# Fitting a helical minibinder to an HPt domain

The target is an HPt domain-containing protein from an unclassified Mortierella. Its largely helical binding site mixes aromatic and aliphatic side chains with charged and polar groups. The chemical problem is to cover the greasy parts without crowding them, while leaving the polar parts either a partner or access to water.

Target sequence: MDDEDEFSKNLVHNYFEQAQSAFDDMDAAMSSSDLAALSRLGHFLKGSSAQLGVLKVKASCEKLQYYGQGKDAQGQHSHISNEEAEKQIRILLVQMRREYDEAESYLRDFYREESPLSQE

Starting binder, 77 residues: SLRRKIRKAYRKVKKVYKARKRAAAGGASLSESTMLEITFGILQEGEKAIANFDNLTEDQLKQTLARLRLALRPARQ

Folding the sequences together gives this model.
Amino acid sequence: MDDEDEFSKNLVHNYFEQAQSAFDDMDAAMSSSDLAALSRLGHFLKGSSAQLGVLKVKASCEKLQYYGQGKDAQGQHSHISNEEAEKQIRILLVQMRREYDEAESYLRDFYREESPLSQE
Amino acid sequence: SLRRKIRKAYRKVKKVYKARKRAAAGGASLSESTMLEITFGILQEGEKAIANFDNLTEDQLKQTLARLRLALRPARQ
């Protein structure tokens, strides 16, 4: 356990916390049909994912950001209705959660993460 | 120096990525696909950092090095 392992542990732990908080907030925003919040959350998680190379989540977050702005998946102005945007976002969140779970599983194995000595 | 360490780690990650991609040629498992994705993404961020060294703080350089080294760590067995 050296300084570089601890630094890498902090990077990965921070990402996990940020992602979990973002997913919880996305669920809340969907419940209130808050497309602006969904766009902001997509922008936030996109940056966090890019830094750790979690590219599938990054790409899904970019689509989420665009749908929350009333754009299509490629970011083109398309005048989609709020109802259509919410439909696409609902499908996207299912895929994004799967992509995230795959990355989390890989990063946890990489990181040696277990319950730290049952210390809670 | 941090810049020299980053370039060295970047070259190692690039070599590792090519080897991992070659080993998965014929079909990657789900975990291998995720490994390739993350390795490639970290490689891209390292390349961007190298192109932009003059604009990065010491803390940003340290984080860049840590991310590159994260990609080099072997998976737990």
């Amino acid at each position: 356990m050296d300084d570089e392992d601890e630094f890498s542990k902090n990077l990965v732990h921070n990402y996990f916390e940020q992602a979990q908080s973002a997913f919880d907030d996305m669920d809340a925003a969907m419940s209130s049909s808050d497309l602006a919040a969904l766009s902001r959350l997509g922008h936030f998680l996109k940056g966090s994912s890019a830094q750790l190379g979690v590219l599938k989540v990054k790409a899904s977050c970019e689509k989420l950001q665009y749908y929350g702005q009333g754009k299509d998946a490629q970011g083109q102005h398309s005048h989609i209705s709020n109802e259509e945007a919410e439909k696409q976002i609902r499908i996207l969140l299912v895929q994004m959660r799967r992509e995230y779970d795959e990355a989390e599983s890989y990063l946890r194995d990489f990181y040696r993460e277990e319950s730290p000595l049952s210390q809670e | 120096s941090l810049r020299r360490k980053i370039r060295k780690a970047y070259r190692k990650v690039k070599k590792v990525y090519k080897a991992r991609k070659r080993a998965a040629a014929g079909g990657a498992s789900l975990s291998e696909s995720t490994m390739l994705e993350i390795t490639f993404g970290i490689l891209q961020e390292g390349e961007k950092a190298i192109a932009n060294f003059d604009n990065l703080t010491e803390d940003q350089l340290k984080q860049t090095l840590a991310r590159l080294r994260l990609a080099l760590r072997p998976a737990r067995q």

Every structure and outcome here is computed, and none is measured. Each candidate makes one or more replacements in the parent, the best design so far. Residues belong to the binder unless labelled as the target's.

## Candidate 1

The first replacement is threonine 34 to isoleucine, in helix 2, where threonine rests against target Tyr106. With isoleucine in place, the binder appears in the prediction to fall far short of the parent, which is retained.

Ile34 touches target Glu102 and Tyr106, but Glu37 loses its hydrogen bond to the backbone of target Leu55, and Ile38 leaves target Gly53 and Val54. The added bulk may shift the helix.

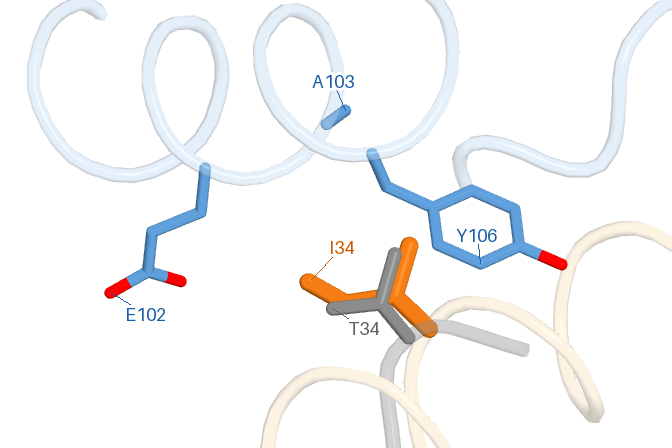
Threonine 34 to isoleucine near target Glu102, Ala103 and Tyr106, with the old side chain gray, the new one orange and target residues blue. Throughout, dashed lines are the polar contacts of just the one model drawn; the text follows the consensus of the predictions, so the two can differ.

## Candidate 2

Leucine 70 to valine shortens a helix 3 side chain that touches target Val12 and Phe110. Probably, the model suggests, this leaves the binder holding the target more tightly, and it becomes the parent.

Val70 keeps target Val12 and gives up target Phe110. The contacts do not explain the gain.

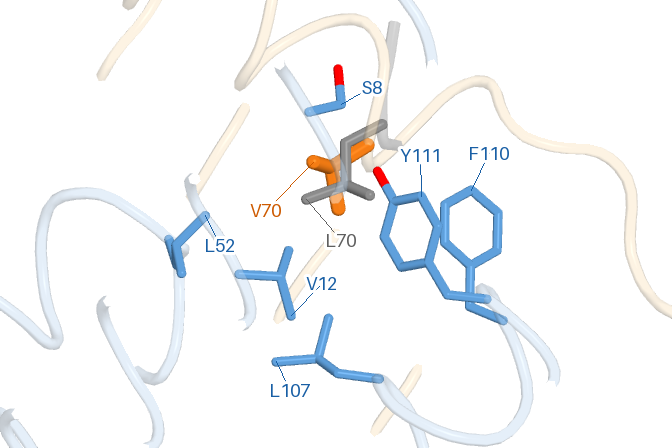
Leucine 70 to valine, with target Ser8, Val12, Leu52 and Phe110.

## Candidate 3

Threonine 34 to isoleucine is paired with proline 74 to leucine, in helix 3. The threonine lies against target Tyr106, while the proline only grazes target Phe110. By the model's reckoning, this variant is a stronger binder than the parent, and both replacements carry forward.

Ile34 again adds target Glu102, and Leu74 nestles among target Tyr106, Leu107 and Phe110. Arg67 gains a hydrogen bond to the backbone of target Gln51, although Ile38 loses some packing. Leucine plausibly helps by covering a hydrophobic patch and supplying the helical backbone NH that proline lacks.

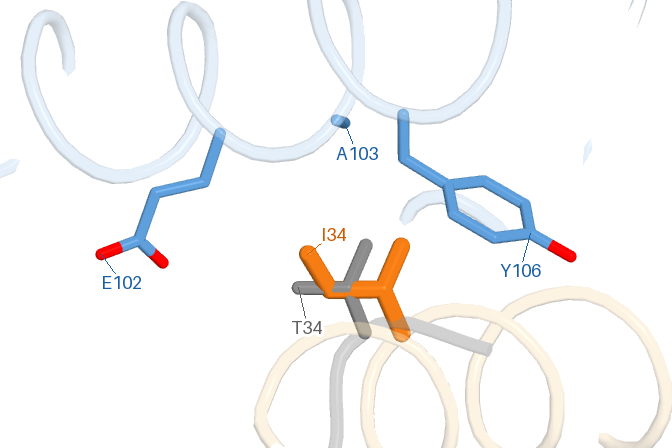
Threonine 34 to isoleucine, with target Glu102, Ala103 and Tyr106.

## Candidate 4

Isoleucine 38 to leucine, in helix 2, accompanies leucine 74 to serine. Ile38 touches target Gly53 and Leu107, and Leu74 covers target Tyr106, Leu107 and Phe110. Following these replacements, the binder is predicted to bind far less tightly, so the parent stays.

Leu38 keeps only target Leu107. Ser74 hydrogen bonds to target Tyr106 and touches target Phe110. The new bond may be poor compensation for lost hydrophobic cover, but either replacement could be responsible.

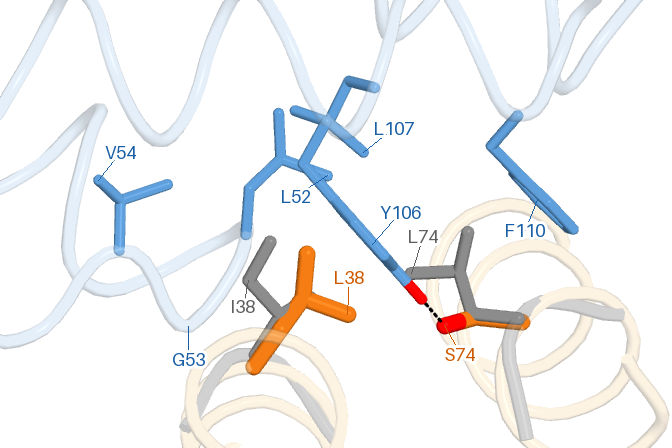
Isoleucine 38 to leucine and leucine 74 to serine, with target Gly53, Tyr106, Leu107 and Phe110.

## Candidate 5

Lysine 18 to glutamate reverses a charge in helix 1, at a position with no lasting target contact. It would seem that this leaves predicted affinity about where it was, and the parent stands.

Glu18 also stays clear of the target, presumably too far away for its charge to matter.

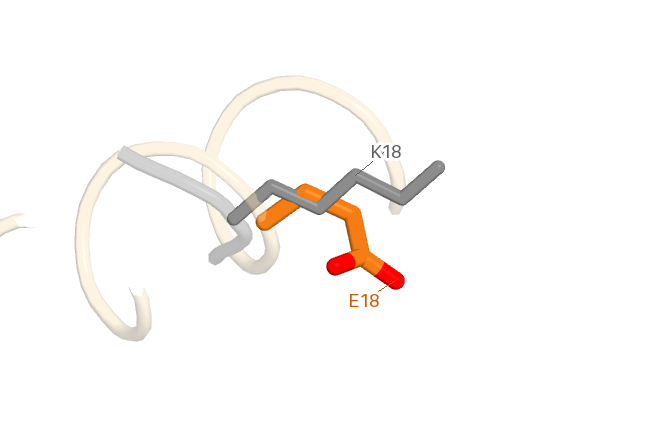
Lysine 18 to glutamate, with no target residue near enough to draw.

## Candidate 6

Arginine 67 to asparagine alters a helix 3 residue that lies against target Leu11 and Gln51 and hydrogen bonds to the latter's backbone. With asparagine in place, the modelled binder appears to underperform the parent and is set aside.

Asn67 keeps the backbone bond and adds one to the side chain of target Gln51, but loses the packing. Arginine's long aliphatic stem may be worth more than the extra bond.

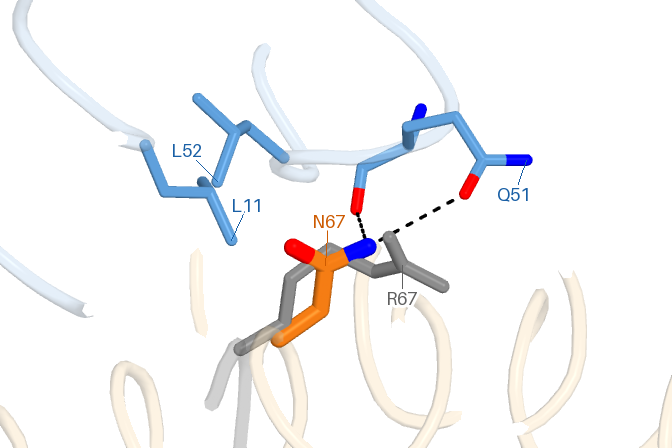
Arginine 67 to asparagine, with target Leu11, Gln51 and Leu52.

## Candidate 7

Lysine 5 to glutamate changes a helix 1 residue that just brushes target Glu4. Probably, this leaves the binder holding on about as tightly in the model, so the parent is kept.

Glu5 makes no persistent contact, and the result suggests that lysine's attraction to target Glu4 contributes little.

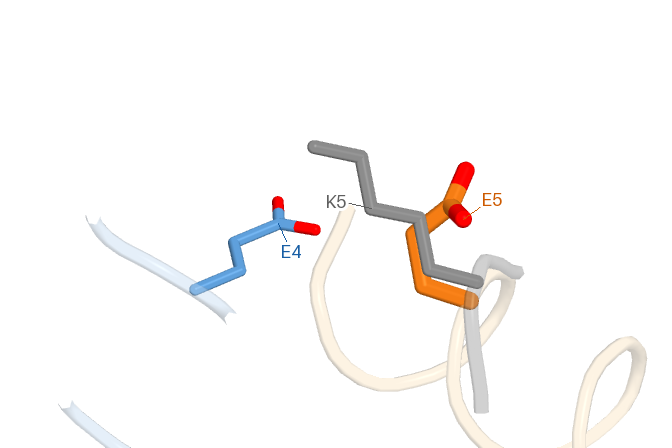
Lysine 5 to glutamate, with target Glu4.

## Candidate 8

Isoleucine 38 to tyrosine puts an aromatic ring where the parent meets target Gly53 and Leu107. By the model's reckoning, the variant is about as good a binder as the parent, and it is not adopted.

Tyr38 additionally reaches target Val54, Ala103 and Tyr106. However, Leu30 leaves target Glu102, and Ser31 and Met35 leave target Tyr106. The gains and losses may cancel.

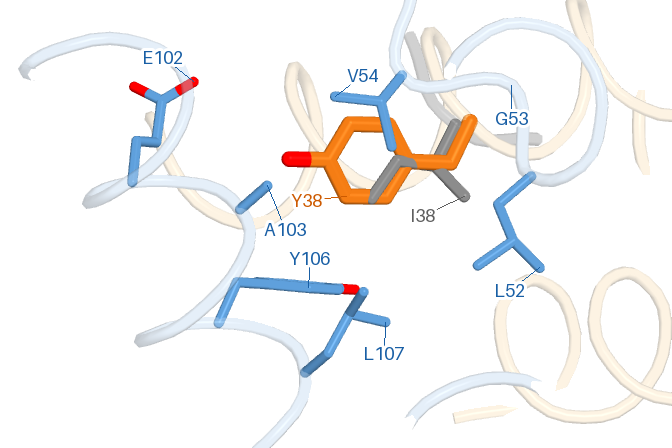
Isoleucine 38 to tyrosine, with target Gly53, Val54, Ala103, Tyr106 and Leu107.

## Candidate 9

Isoleucine 38 to asparagine offers the same target residues, Gly53 and Leu107, a small amide. Following this replacement, the binder is expected to bind far less tightly, and Ile38 stays.

The model cannot place this variant reliably, so its contacts are unknown. The position likely needs a substantial nonpolar surface, which isoleucine and tyrosine offer and asparagine does not.

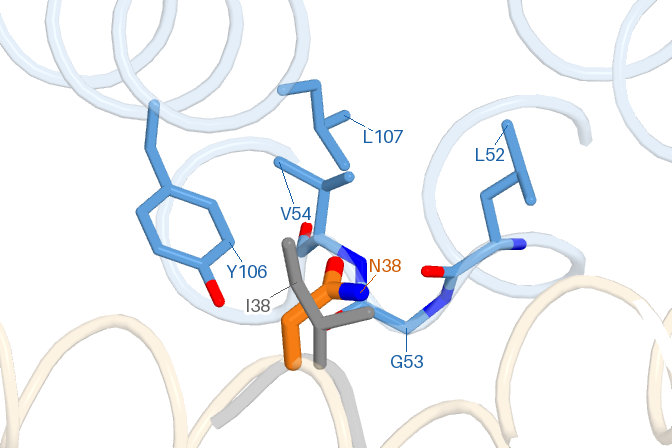
Isoleucine 38 to asparagine, overlaid on the parent's pose, with target Gly53, Val54, Tyr106 and Leu107.

## Candidate 10

Glutamine 63 to leucine joins leucine 74 to tryptophan, both in helix 3. Gln63 skims target Phe7 and Leu11, while Leu74 sits on target Tyr106, Leu107 and Phe110. It would seem that the pair leaves predicted affinity far lower, and neither is kept.

No dependable binding arrangement emerges. Tryptophan may be too large for its place, though its effect cannot be separated from that of Leu63.

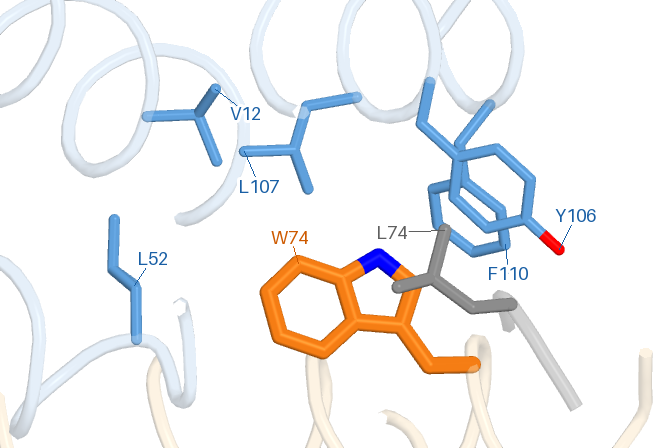
Leucine 74 to tryptophan, with target Val12, Leu52, Tyr106, Leu107 and Phe110.

## Candidate 11

Valine 70 to leucine restores the starting residue where valine touches target Ser8 and Val12. With leucine back in place, the binder appears in the prediction to outbind the parent, and it takes over that role.

Leu70 now meets target Phe110, Ile38 regains target Tyr106, and Gln63 settles against target Leu11, while Leu74 leaves target Leu107. The opposite replacement is favored in candidate 2, so the preference here seems to depend on what occupies positions 34 and 74.

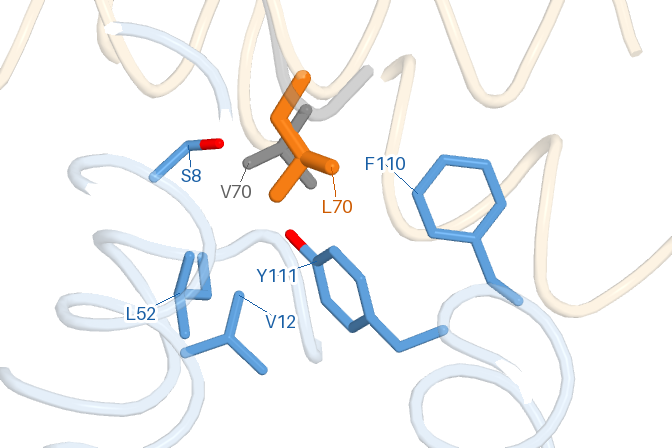
Valine 70 to leucine, with target Ser8, Val12, Leu52 and Phe110.

## Candidate 12

Leucine 74 to tyrosine enlarges a side chain lying against target Tyr106 and Phe110. Probably, by this calculation, it leaves the binder gripping far less tightly, and Leu74 stays.

Tyr74 keeps those partners and adds target Leu107, but Glu45 loses target Ala50 and Ala66 loses target Ser8. The rigid ring may prop other parts of the interface apart.

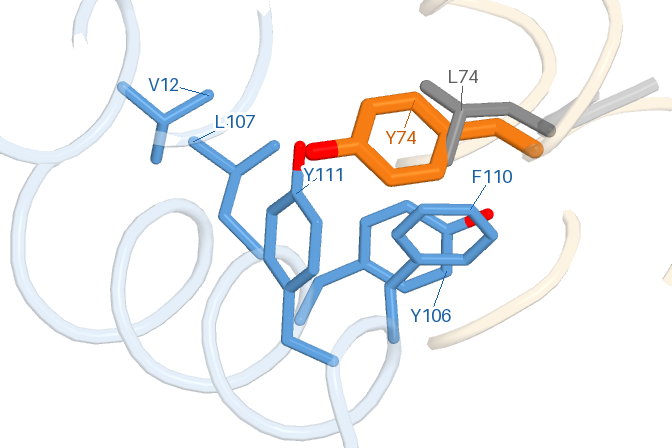
Leucine 74 to tyrosine, with target Tyr106, Leu107, Phe110 and Tyr111.

## Candidate 13

Glutamate 37 to methionine comes with glutamate 45 to lysine, both in helix 2. Glu37 lies against target Leu55 and Lys56 and hydrogen bonds to their backbone, while Glu45 touches target Ala50. By the model's reckoning, the variant binds about as well as the parent, which remains in place.

Met37 loses the hydrogen bonds but covers target Val54, Leu55 and Lys56. Lys45 touches target Ala50 and Gln51, and Phe40 gains target Leu55. The added packing may offset the lost bonds.

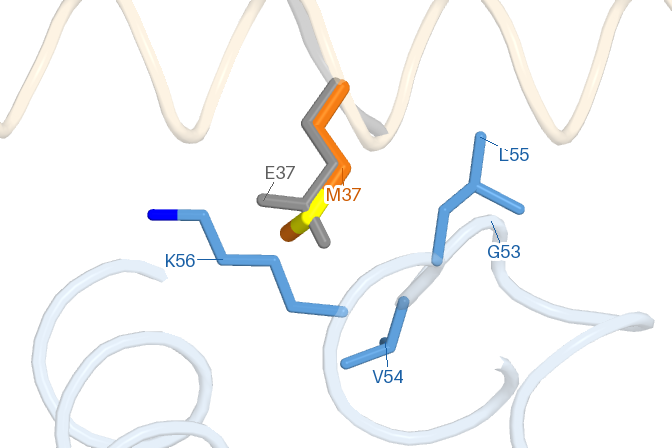
Glutamate 37 to methionine, with target Gly53, Val54, Leu55 and Lys56.

## Candidate 14

Isoleucine 34 to arginine is combined with leucine 74 to valine. Ile34 touches target Glu102 and Tyr106, and Leu74 touches target Tyr106 and Phe110. Following these replacements, the binder is predicted to bind less tightly, and both are dropped.

Each position keeps its partners. Arg34 forms a salt bridge with target Glu102 but also approaches the positive target Lys56, and Met35 and Glu37 lose some packing. Charge repulsion, valine's shorter reach or both could account for the decline.

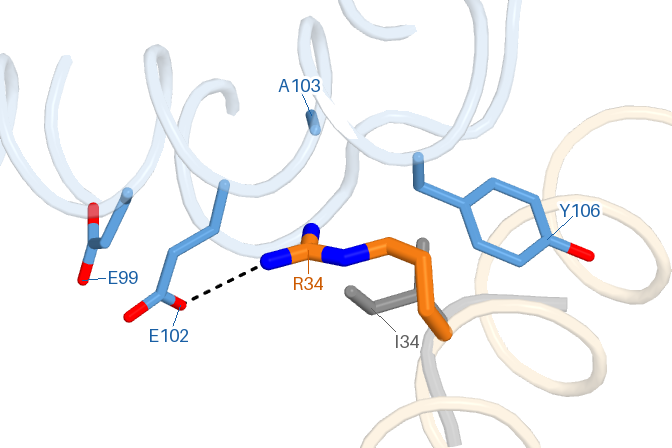
Isoleucine 34 to arginine, with target Glu99, Glu102, Ala103 and Tyr106.

## Candidate 15

Serine 31 to proline alters a helix 2 residue that leans on target Tyr106. It would seem that this leaves computed affinity essentially unchanged, and the parent is kept.

Pro31 makes the same contact. It is probably tolerated because it lies near the start of the helix, where a backbone NH is not needed for helical hydrogen bonding.

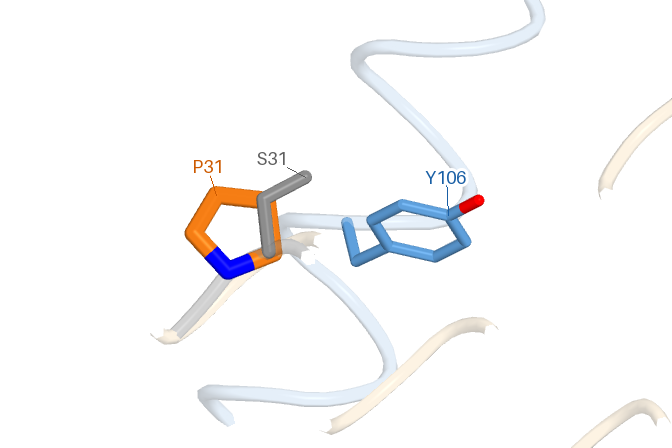
Serine 31 to proline, with target Tyr106.

## Candidate 16

Glutamate 45 to phenylalanine accompanies leucine 74 to proline. Glu45 touches target Ala50, and Leu74 touches target Tyr106 and Phe110. With both replacements in place, the modelled binder appears to trail the parent by a wide margin and is discarded.

The complex is too uncertain for contacts to be read. Proline may uncover the aromatic patch and disturb helix 3, but Phe45 could also contribute.

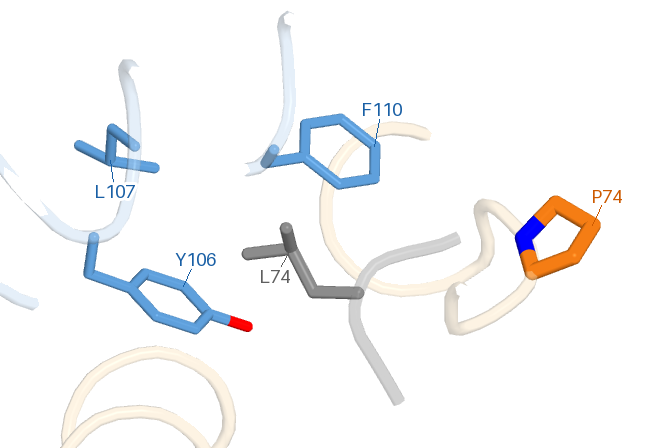
Leucine 74 to proline, overlaid on the parent's pose, with target Tyr106, Leu107 and Phe110.

## Candidate 17

Glutamate 37 to isoleucine is paired with glycine 41 to leucine, also in helix 2. Glu37 bonds to the backbone of target Leu55 and Lys56, and Gly41 lightly contacts target Ala50, Gly53 and Leu55. Probably, the pair leaves the binder attached far less tightly in the prediction, so the parent stands.

The model finds no convincing way to dock it. Leucine may collide with the target where glycine allows a close approach, and isoleucine cannot make glutamate's hydrogen bonds, but neither replacement is tested alone.

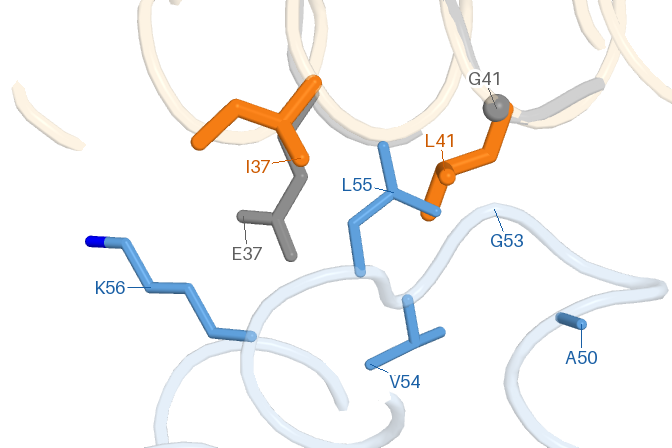
Glutamate 37 to isoleucine and glycine 41 to leucine, overlaid on the parent's pose, with target Ala50, Gly53, Leu55 and Lys56.

## What this target asks of a binder

The best design overall is candidate 11, predicted to bind far better than the start.

Final sequence: SLRRKIRKAYRKVKKVYKARKRAAAGGASLSESIMLEITFGILQEGEKAIANFDNLTEDQLKQTLARLRLALRLARQ

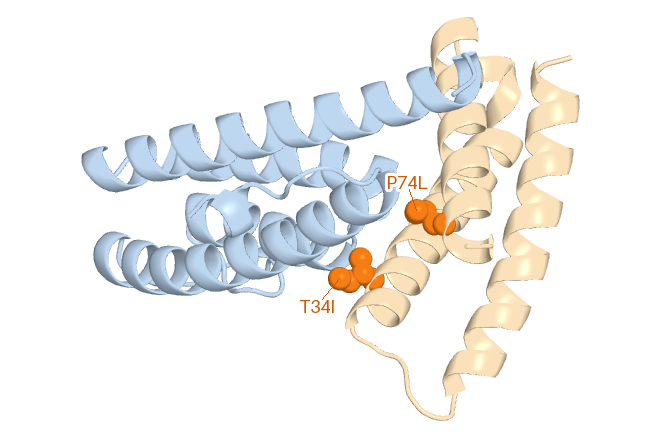
The whole final complex, with the target pale blue, the binder pale orange and side chains that differ from the start as orange spheres.

The net replacements are threonine 34 to isoleucine and proline 74 to leucine. Candidate 1, which fares very poorly, differs from this design only in having Pro74, so Leu74 makes the predicted difference in that background. Whether Ile34 itself helps alongside Leu74 is untested.

In helix 3, the predictions favor medium-sized aliphatic side chains, with Leu74 against target Tyr106 and Phe110 and, in this setting, Leu70 also against target Phe110. They prefer the long Arg67 to asparagine beside target Gln51. Arg69 and Arg73 form modelled salt bridges with target Glu4 and Asp5, though no candidate tests their value.

In helix 2, they favor nonpolar bulk at position 38, either isoleucine or tyrosine, facing target Leu107. Ser31, Ile34 and Met35 help cover target Tyr106. Glu37 bonds to the backbone of target Leu55 and Lys56, although methionine serves about as well in the company of Lys45.

The predictions argue against asparagine at position 38 and against proline or tyrosine at position 74. Serine, valine or tryptophan at 74, arginine at 34 and leucine at 41 are also suspect, but only on the evidence of paired replacements. Overall, they favor hydrophobic side chains sized to let both helices rest on the target together.